# A minibinder against an effector-binding domain-containing protein

The binder covers a surface where helices and loops of the target, an effector-binding domain-containing protein, meet parts of its strands. Aromatic and aliphatic side chains make up much of this surface, with several acidic residues among them. The 77-residue binder faces it mainly with helix 2.

Target: MDYEIKLLDLPAQPVLIMHAVLPVEKLPEFFGKAFGGVMAYLGEIGEAPTGMPFGAYYNLDMSALEIEAGFPVAHKLPDRGELLCKEIPAGKFVSTVHRGAYDTMVPAYEAMTEWAKTNHLEPSGVAYEYYLNDPSADPSIVAETEVRFPVKE

Starting binder: RRKYAEKFLSRLAKRLREEFPDDERIFLLFIHLAFVAEDGYFRIGDDVINLSEIEDEEELDELFDEVMERIKAYAKR

Folding the sequences together gives this model.
Amino acid sequence: MDYEIKLLDLPAQPVLIMHAVLPVEKLPEFFGKAFGGVMAYLGEIGEAPTGMPFGAYYNLDMSALEIEAGFPVAHKLPDRGELLCKEIPAGKFVSTVHRGAYDTMVPAYEAMTEWAKTNHLEPSGVAYEYYLNDPSADPSIVAETEVRFPVKE
Amino acid sequence: RRKYAEKFLSRLAKRLREEFPDDERIFLLFIHLAFVAEDGYFRIGDDVINLSEIEDEEELDELFDEVMERIKAYAKR
């Protein structure tokens, strides 16, 4: 699979998210709660996200996955209940956009890891996924997902 | 209907933890399947699986066996 892999240099990005440690089978419920909660909060204050919904995956433990889900926002906002305003740190990110079914995403992760190694970059261990469209209601829609790996230094 | 989708995902997660406890590829496969299943649809390869159409335990068992067979084949590369 041929991926267009880029090294991005991005400023710090304010985000509004929910954080959880959960077994992976609870991900659908969590994403729904997080995305819905952020959109409700932003709607109440008359604002909109500045980018696409995303998930941040901090480990690979199926029994205790550390996950954050939410949206980029224009500026820092007060925390509200389970909604937290945090910041994705400024830095460099290995990035690609995957188009395809989810069982085809593993090669994208493998290609990004190999590309980072070849270019002497060390991923920090967090994976960001930005969900660029919504294929859930129509099986004919090809999912588009941007994956970003922050790199050390 | 959605209760069967949740039961399916819980059973699948348990089985994958038992059979593939440290397999990064299987982890990535499952989190992506679980992510899109909120509307009852998910994909494995060219197959689209609609969890919202499961109407009884027999259909759940049959689909689960089929999905497990596909995942085991995927794990062999």

All structures and binding changes described here come from computer prediction, and none is a measurement. Each round mutates the binder and compares the result with the baseline, the best design up to that point.

## The contact face of helix 2

Round 1 makes I31L+V36S in helix 2, where I31 lies against target V24, L27 and Y57, and V36 against target Y102. The predicted effect is positive, and both mutations enter the baseline. The new residues keep the same partners, while binder R25 gains a salt bridge to target E110. Leucine may fit the hydrophobic patch better, or serine may leave more room beside the tyrosine, but their contributions cannot be separated.

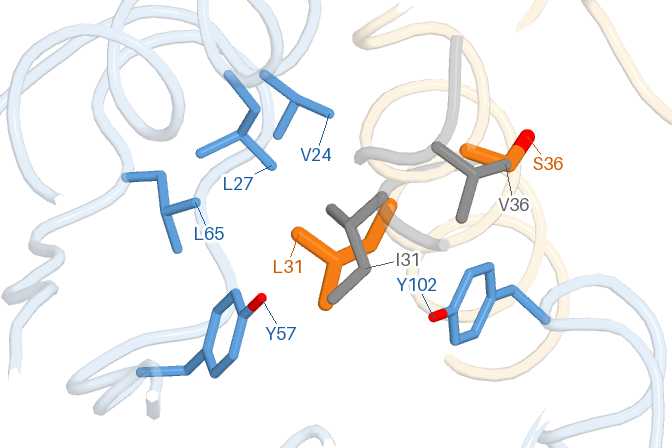
I31L+V36S with target V24, L27, Y57, L65 and Y102, showing old side chains in gray, new ones in orange and target residues in blue. Only one of the repeated predictions is pictured each time, with dashes for its possible hydrogen bonds; only those that persist from model to model count as bonds in the text.

Round 2 tries F30Y, at a helix 2 ring that rests on target V24 and M62. It is predicted to be deleterious, so phenylalanine stays. The tyrosine keeps both neighbors and also reaches target E25. Its hydroxyl finds no hydrogen bond to the target and may be costly to bury beside nonpolar side chains.

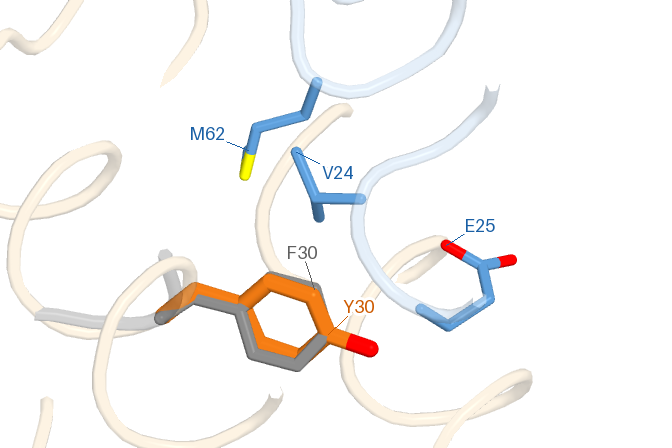
F30Y with target V24, E25 and M62.

In round 3, F27R+F35V replaces two helix 2 rings: F27 touches target L60, D61 and M62, and binder F35 touches target F31, Y102 and Y131. The pair is predicted to be neutral and is not kept. Arginine retains only target M62, whereas valine reaches the same aromatic residues as before, suggesting that a smaller hydrophobe can serve at position 35.

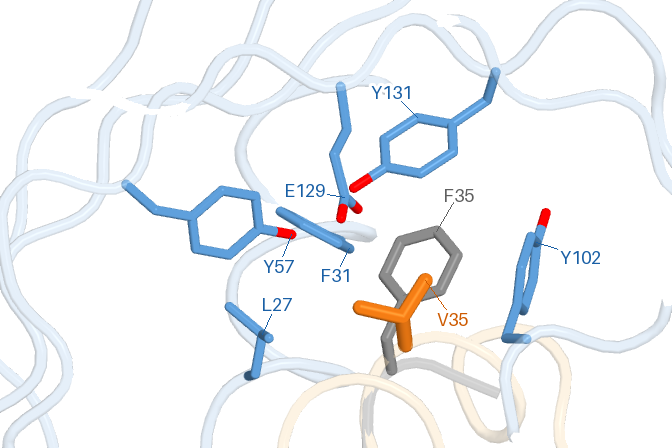
F35V with target L27, F31, Y57, Y102, E129 and Y131.

Round 4 introduces S36E+A37F. Binder S36 sits against target Y102, and A37 only grazes target P28. The predicted effect is negative, leaving the baseline unchanged. The glutamate hydrogen-bonds to the backbone of target Y102, and the phenylalanine lies on P28. However, the new carboxylate is close to target D103, and binder E38 loses its contact with P28. Charge repulsion or crowding could outweigh the gains.

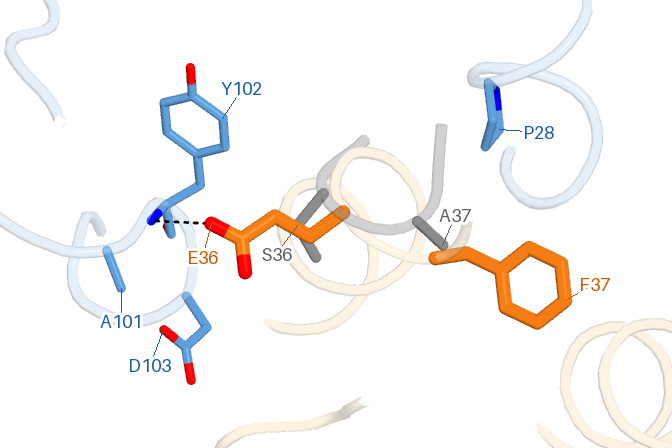
S36E+A37F with target P28, A101, Y102 and D103.

Round 5 tests H32R in the middle of helix 2. The histidine nestles among target Y102, M105 and Y109 and hydrogen-bonds to target E129. The mutation is predicted to be strongly deleterious and is dropped. No reliable bound arrangement emerges, so the arginine's contacts are unknown. Although its charge could complement E129, it is probably too long for a site that accommodates a compact polar ring.

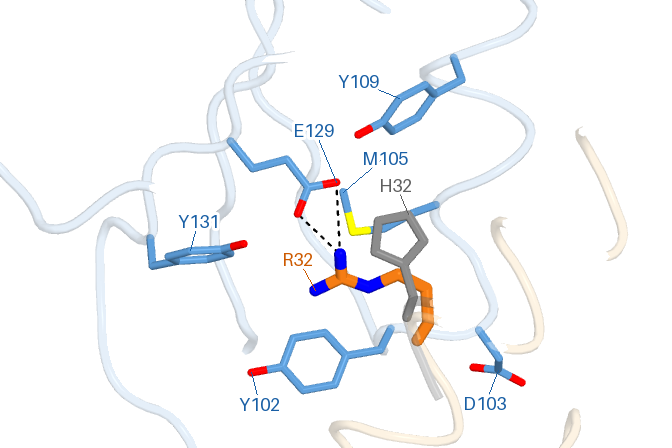
H32R with target Y102, D103, M105, Y109, E129 and Y131.

Round 6 makes S36Y, again replacing the binder serine beside target Y102. Here the predicted effect is negative, and serine remains. The tyrosine gives up that contact and only brushes target Y131 and T145. Together with round 4, this suggests that position 36 has little use for a larger side chain.

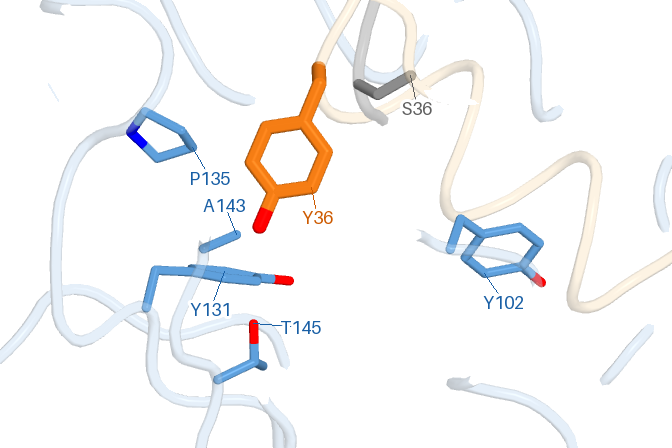
S36Y with target Y102, Y131, P135, A143 and T145.

## The end of helix 2 and the flanking contacts

Round 7 brings E38F to the end of helix 2, where the glutamate contacts target P28. The change is predicted to be beneficial and joins the baseline. In this model the ring only skims target P28, D134 and S136, so direct packing explains little. Removing a negative charge from an acidic neighborhood may help, as may a hydrophobic side chain near the proline.

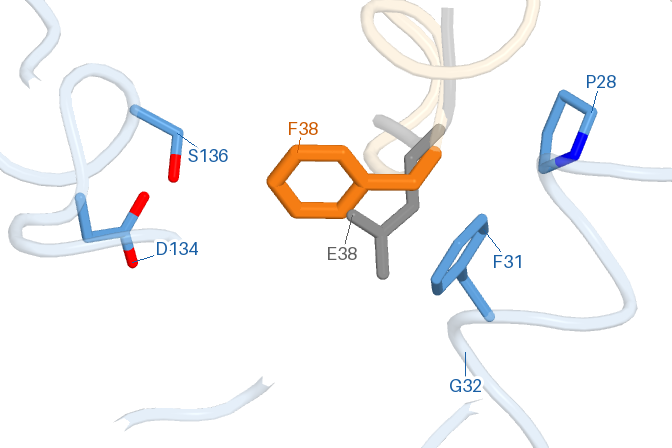
E38F with target P28, F31, G32, D134 and S136.

Round 8 combines F27R+D39F+Y74F. Binder F27 lies along target L60, D61 and M62, D39 in the loop after helix 2 grazes target S136, and Y74 in helix 3 meets target V106. The predicted effect is neutral, and the baseline stands. Arginine hydrogen-bonds to the backbone of target L60, F39 spreads over target Y102, D134, P135 and S136, and F74 keeps V106. The gains may be offset by losses elsewhere, including the salt bridge from binder R17 to target E25.

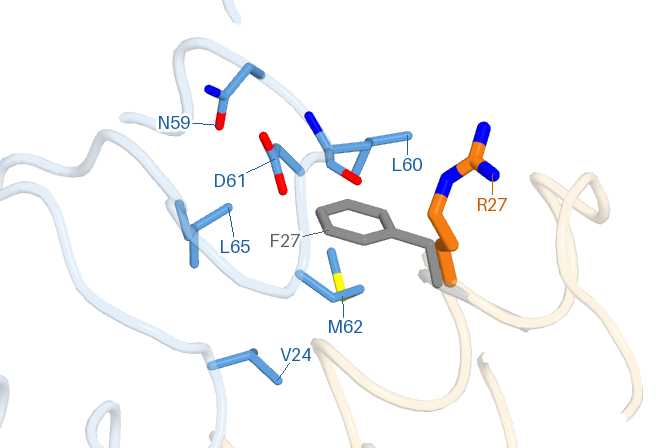
F27R with target V24, N59, L60, D61, M62 and L65.

Round 9 pairs S10K+R43Q. Both sites are peripheral: S10 in helix 1 hardly reaches target E25, and R43 in strand 1 hardly reaches target D103 and S136. The combination is predicted to be neutral and is set aside. Lysine remains at the fringe of target E25, and glutamine settles against target A101. With so little contact to begin with, these sites probably have little to lose.

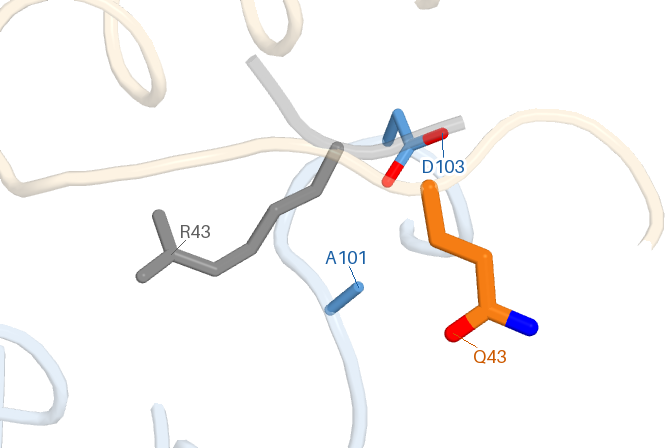
R43Q with target A101 and D103, with the old binder overlaid on the new pose.

## Along the target loop at L60 and M62

Round 10 makes R1M+F27R. The binder's N-terminal arginine has no lasting target contact, while F27 covers target L60, D61 and M62. The predicted effect is positive, and both are carried forward. Methionine also stays off the target, but R27 lies along target L60 and M62 and hydrogen-bonds to the L60 backbone. Arginine suits an exposed loop because it offers both a hydrocarbon stem and a polar tip. Still, F27R appears in two earlier neutral combinations, with the same hydrogen bond in round 8, so it cannot take sole credit.

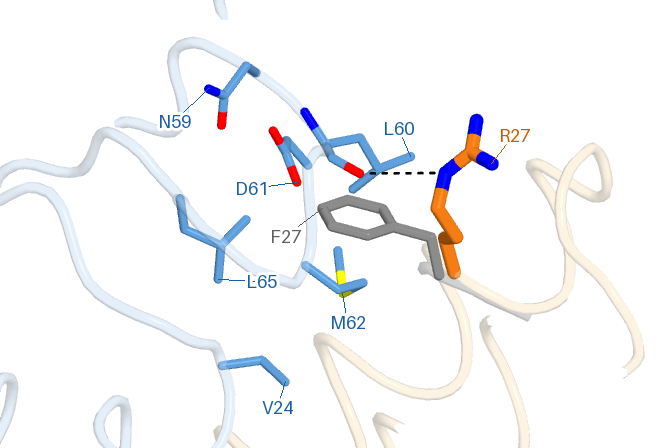
F27R with target V24, N59, L60, D61, M62 and L65.

Round 11 applies S10K+R27L+I44V. Binder S10 now hydrogen-bonds to target E25, R27 holds target L60 and M62, and I44 in strand 1 grazes target D103. This set is predicted to be strongly deleterious and is discarded. Lysine touches E25 without the hydrogen bond, leucine keeps only M62, and valine stays marginal. Losing the hold on L60 is a plausible cause, although valine could also disturb the binder's own packing.

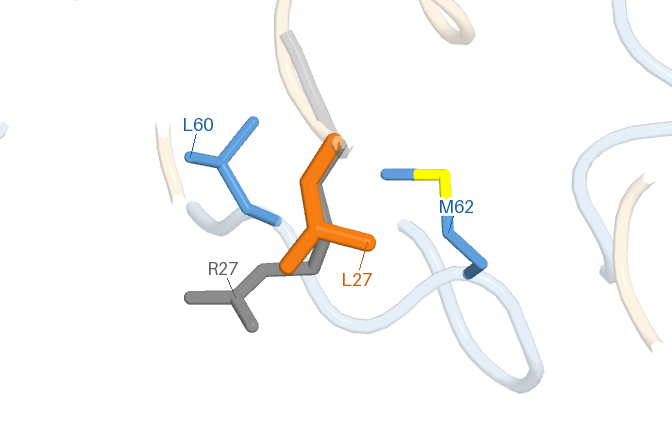
R27L with target L60 and M62.

## The aromatic patch and its surroundings

Round 12 tests F35V+D39F. Binder F35 sits among target F31, Y102 and Y131, and D39 rests on target S136. The predicted effect is neutral, so neither is adopted. Valine loses target F31, while F39 reaches target Y102, Y131, D134 and P135, and binder F38 picks up F31. Neighboring rings may be making up for the smaller side chain.

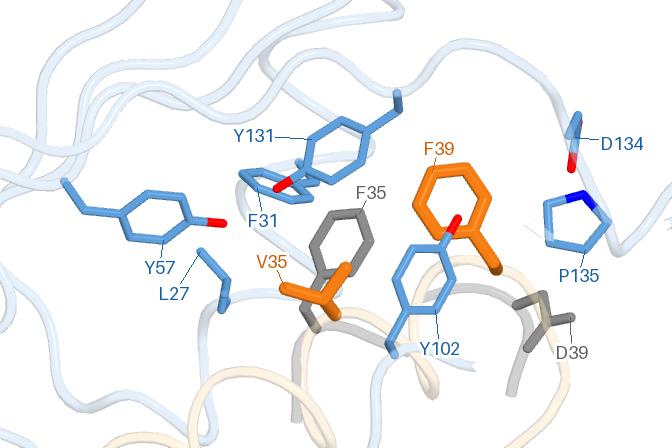
F35V+D39F with target L27, F31, Y57, Y102, Y131, D134 and P135.

In round 13, F30Y+F35W enlarges two binder rings, F30 against target V24 and F35 against target F31, Y102 and Y131. The predicted effect is strongly negative, and both phenylalanines stay. The complex is too uncertain to assign new contacts. F30Y is already unfavorable alone, and tryptophan may add to the problem by overfilling the aromatic patch.

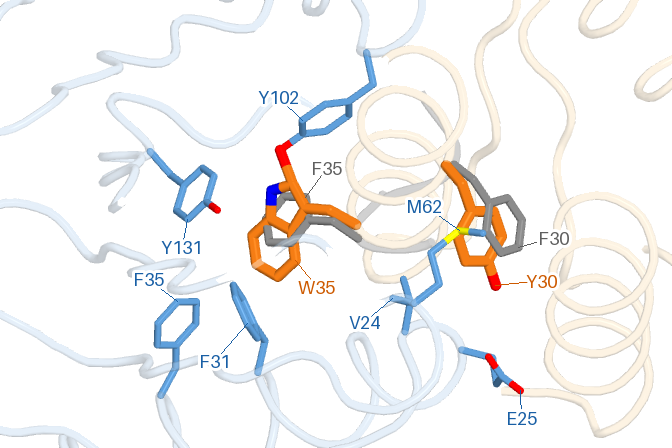
F30Y+F35W with target V24, E25, F31, F35, M62, Y102 and Y131.

Round 14 makes S10K+F30L+G45E. Binder S10 hydrogen-bonds to target E25, F30 touches target V24, and the backbone of loop residue G45 hydrogen-bonds to target D103. The trio is predicted to be beneficial and becomes part of the baseline. Lysine lies against E25, leucine spans target V24 and M62, and glutamate has no persistent target contact. Binder F35 also gains target L27, and binder A37 gains target P28. A smaller nonpolar residue at position 30 may let helix 2 seat better, though no mutation is isolated. S10K has now appeared in neutral, deleterious and beneficial sets, leaving its role unclear.

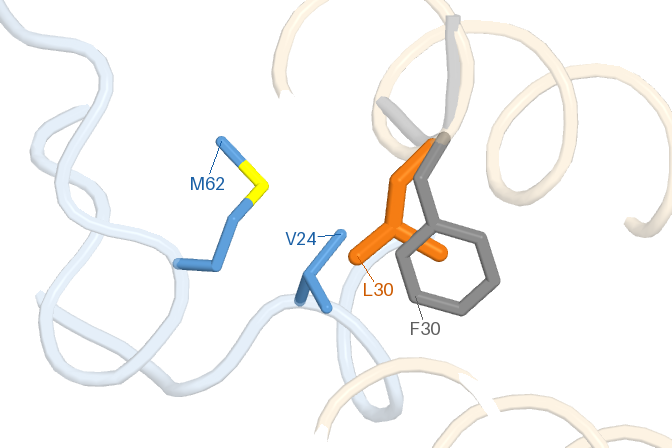
F30L with target V24 and M62.

## The rim around target P28 and E25

Round 15 tries F38D. In this baseline, binder F38 lies across target P28, F31, G32 and F35. The predicted effect is negative, and the ring is retained. Aspartate reaches only P28, and the contacts just gained by binder F35 and A37 disappear. Phenylalanine has now outranked both acidic residues here, probably because this largely nonpolar surface offers a carboxylate little in return for shedding water.

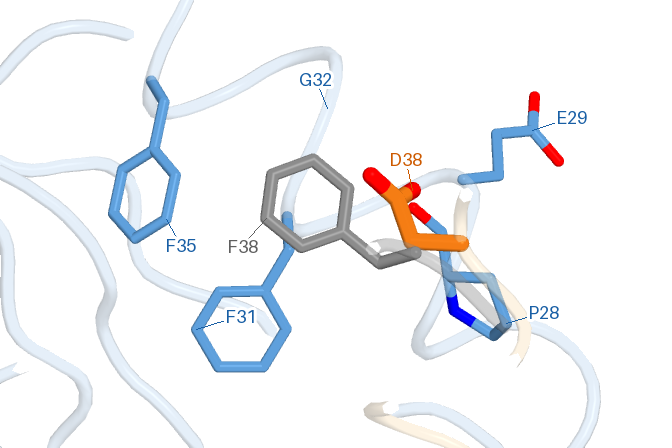
F38D with target P28, E29, F31, G32 and F35.

Round 16 introduces A13K+E24R. A13 in helix 1 just reaches target V24, and binder E24 in helix 2 leans on target L60. The pair is predicted to be neutral, so the baseline holds. Lysine contacts target V24 and M62 and forms a salt bridge with target E25, while arginine keeps L60. An exposed salt bridge competes with water, which may explain why it brings no evident gain.

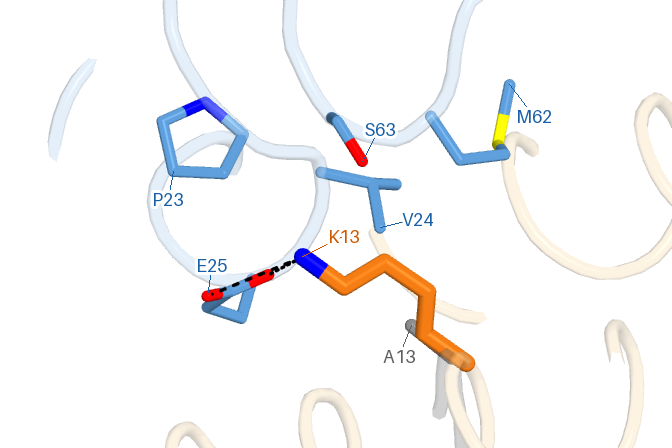
A13K with target P23, V24, E25, M62 and S63.

## The interface as a whole

The best design is the baseline from round 14, which carries R1M+S10K+F27R+F30L+I31L+V36S+E38F+G45E. Its predicted binding is far better than that of the starting binder, and its interface is modelled with confidence.

Final binder: MRKYAEKFLKRLAKRLREEFPDDERIRLLLLHLAFSAFDGYFRIEDDVINLSEIEDEEELDELFDEVMERIKAYAKR

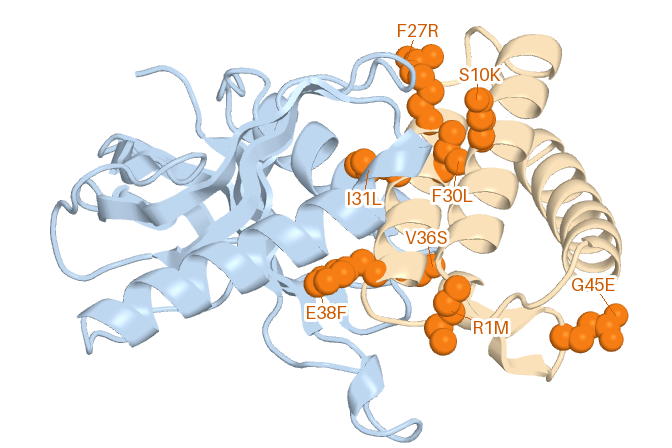
The final complex, with the target in pale blue, the binder in pale orange and side chains that differ from the start as orange spheres.

The predictions favor a binder that lays a mostly hydrophobic helix across this surface, with histidine at position 32 reaching target E129 among Y102, M105 and Y109. Binder position 35 suits phenylalanine against the target's aromatic patch, with valine tolerated in the combinations tried. Position 38 favors a hydrophobic ring over target P28, F31, G32 and F35. These two preferences rest on shape and nonpolar contact more than on charge.

With less certainty, since they arrive alongside other mutations, the predictions favor leucines at binder positions 30 and 31, a small residue at 36, and arginine at 27 to engage the backbone of target L60. They disfavor arginine at 32, tyrosine at 30 or 36, and acidic residues at 38. The combinations containing leucine at 27, tryptophan at 35, or glutamate at 36 with phenylalanine at 37 are also best avoided. Extra contacts at the rim, even a salt bridge, do not reliably improve predicted binding.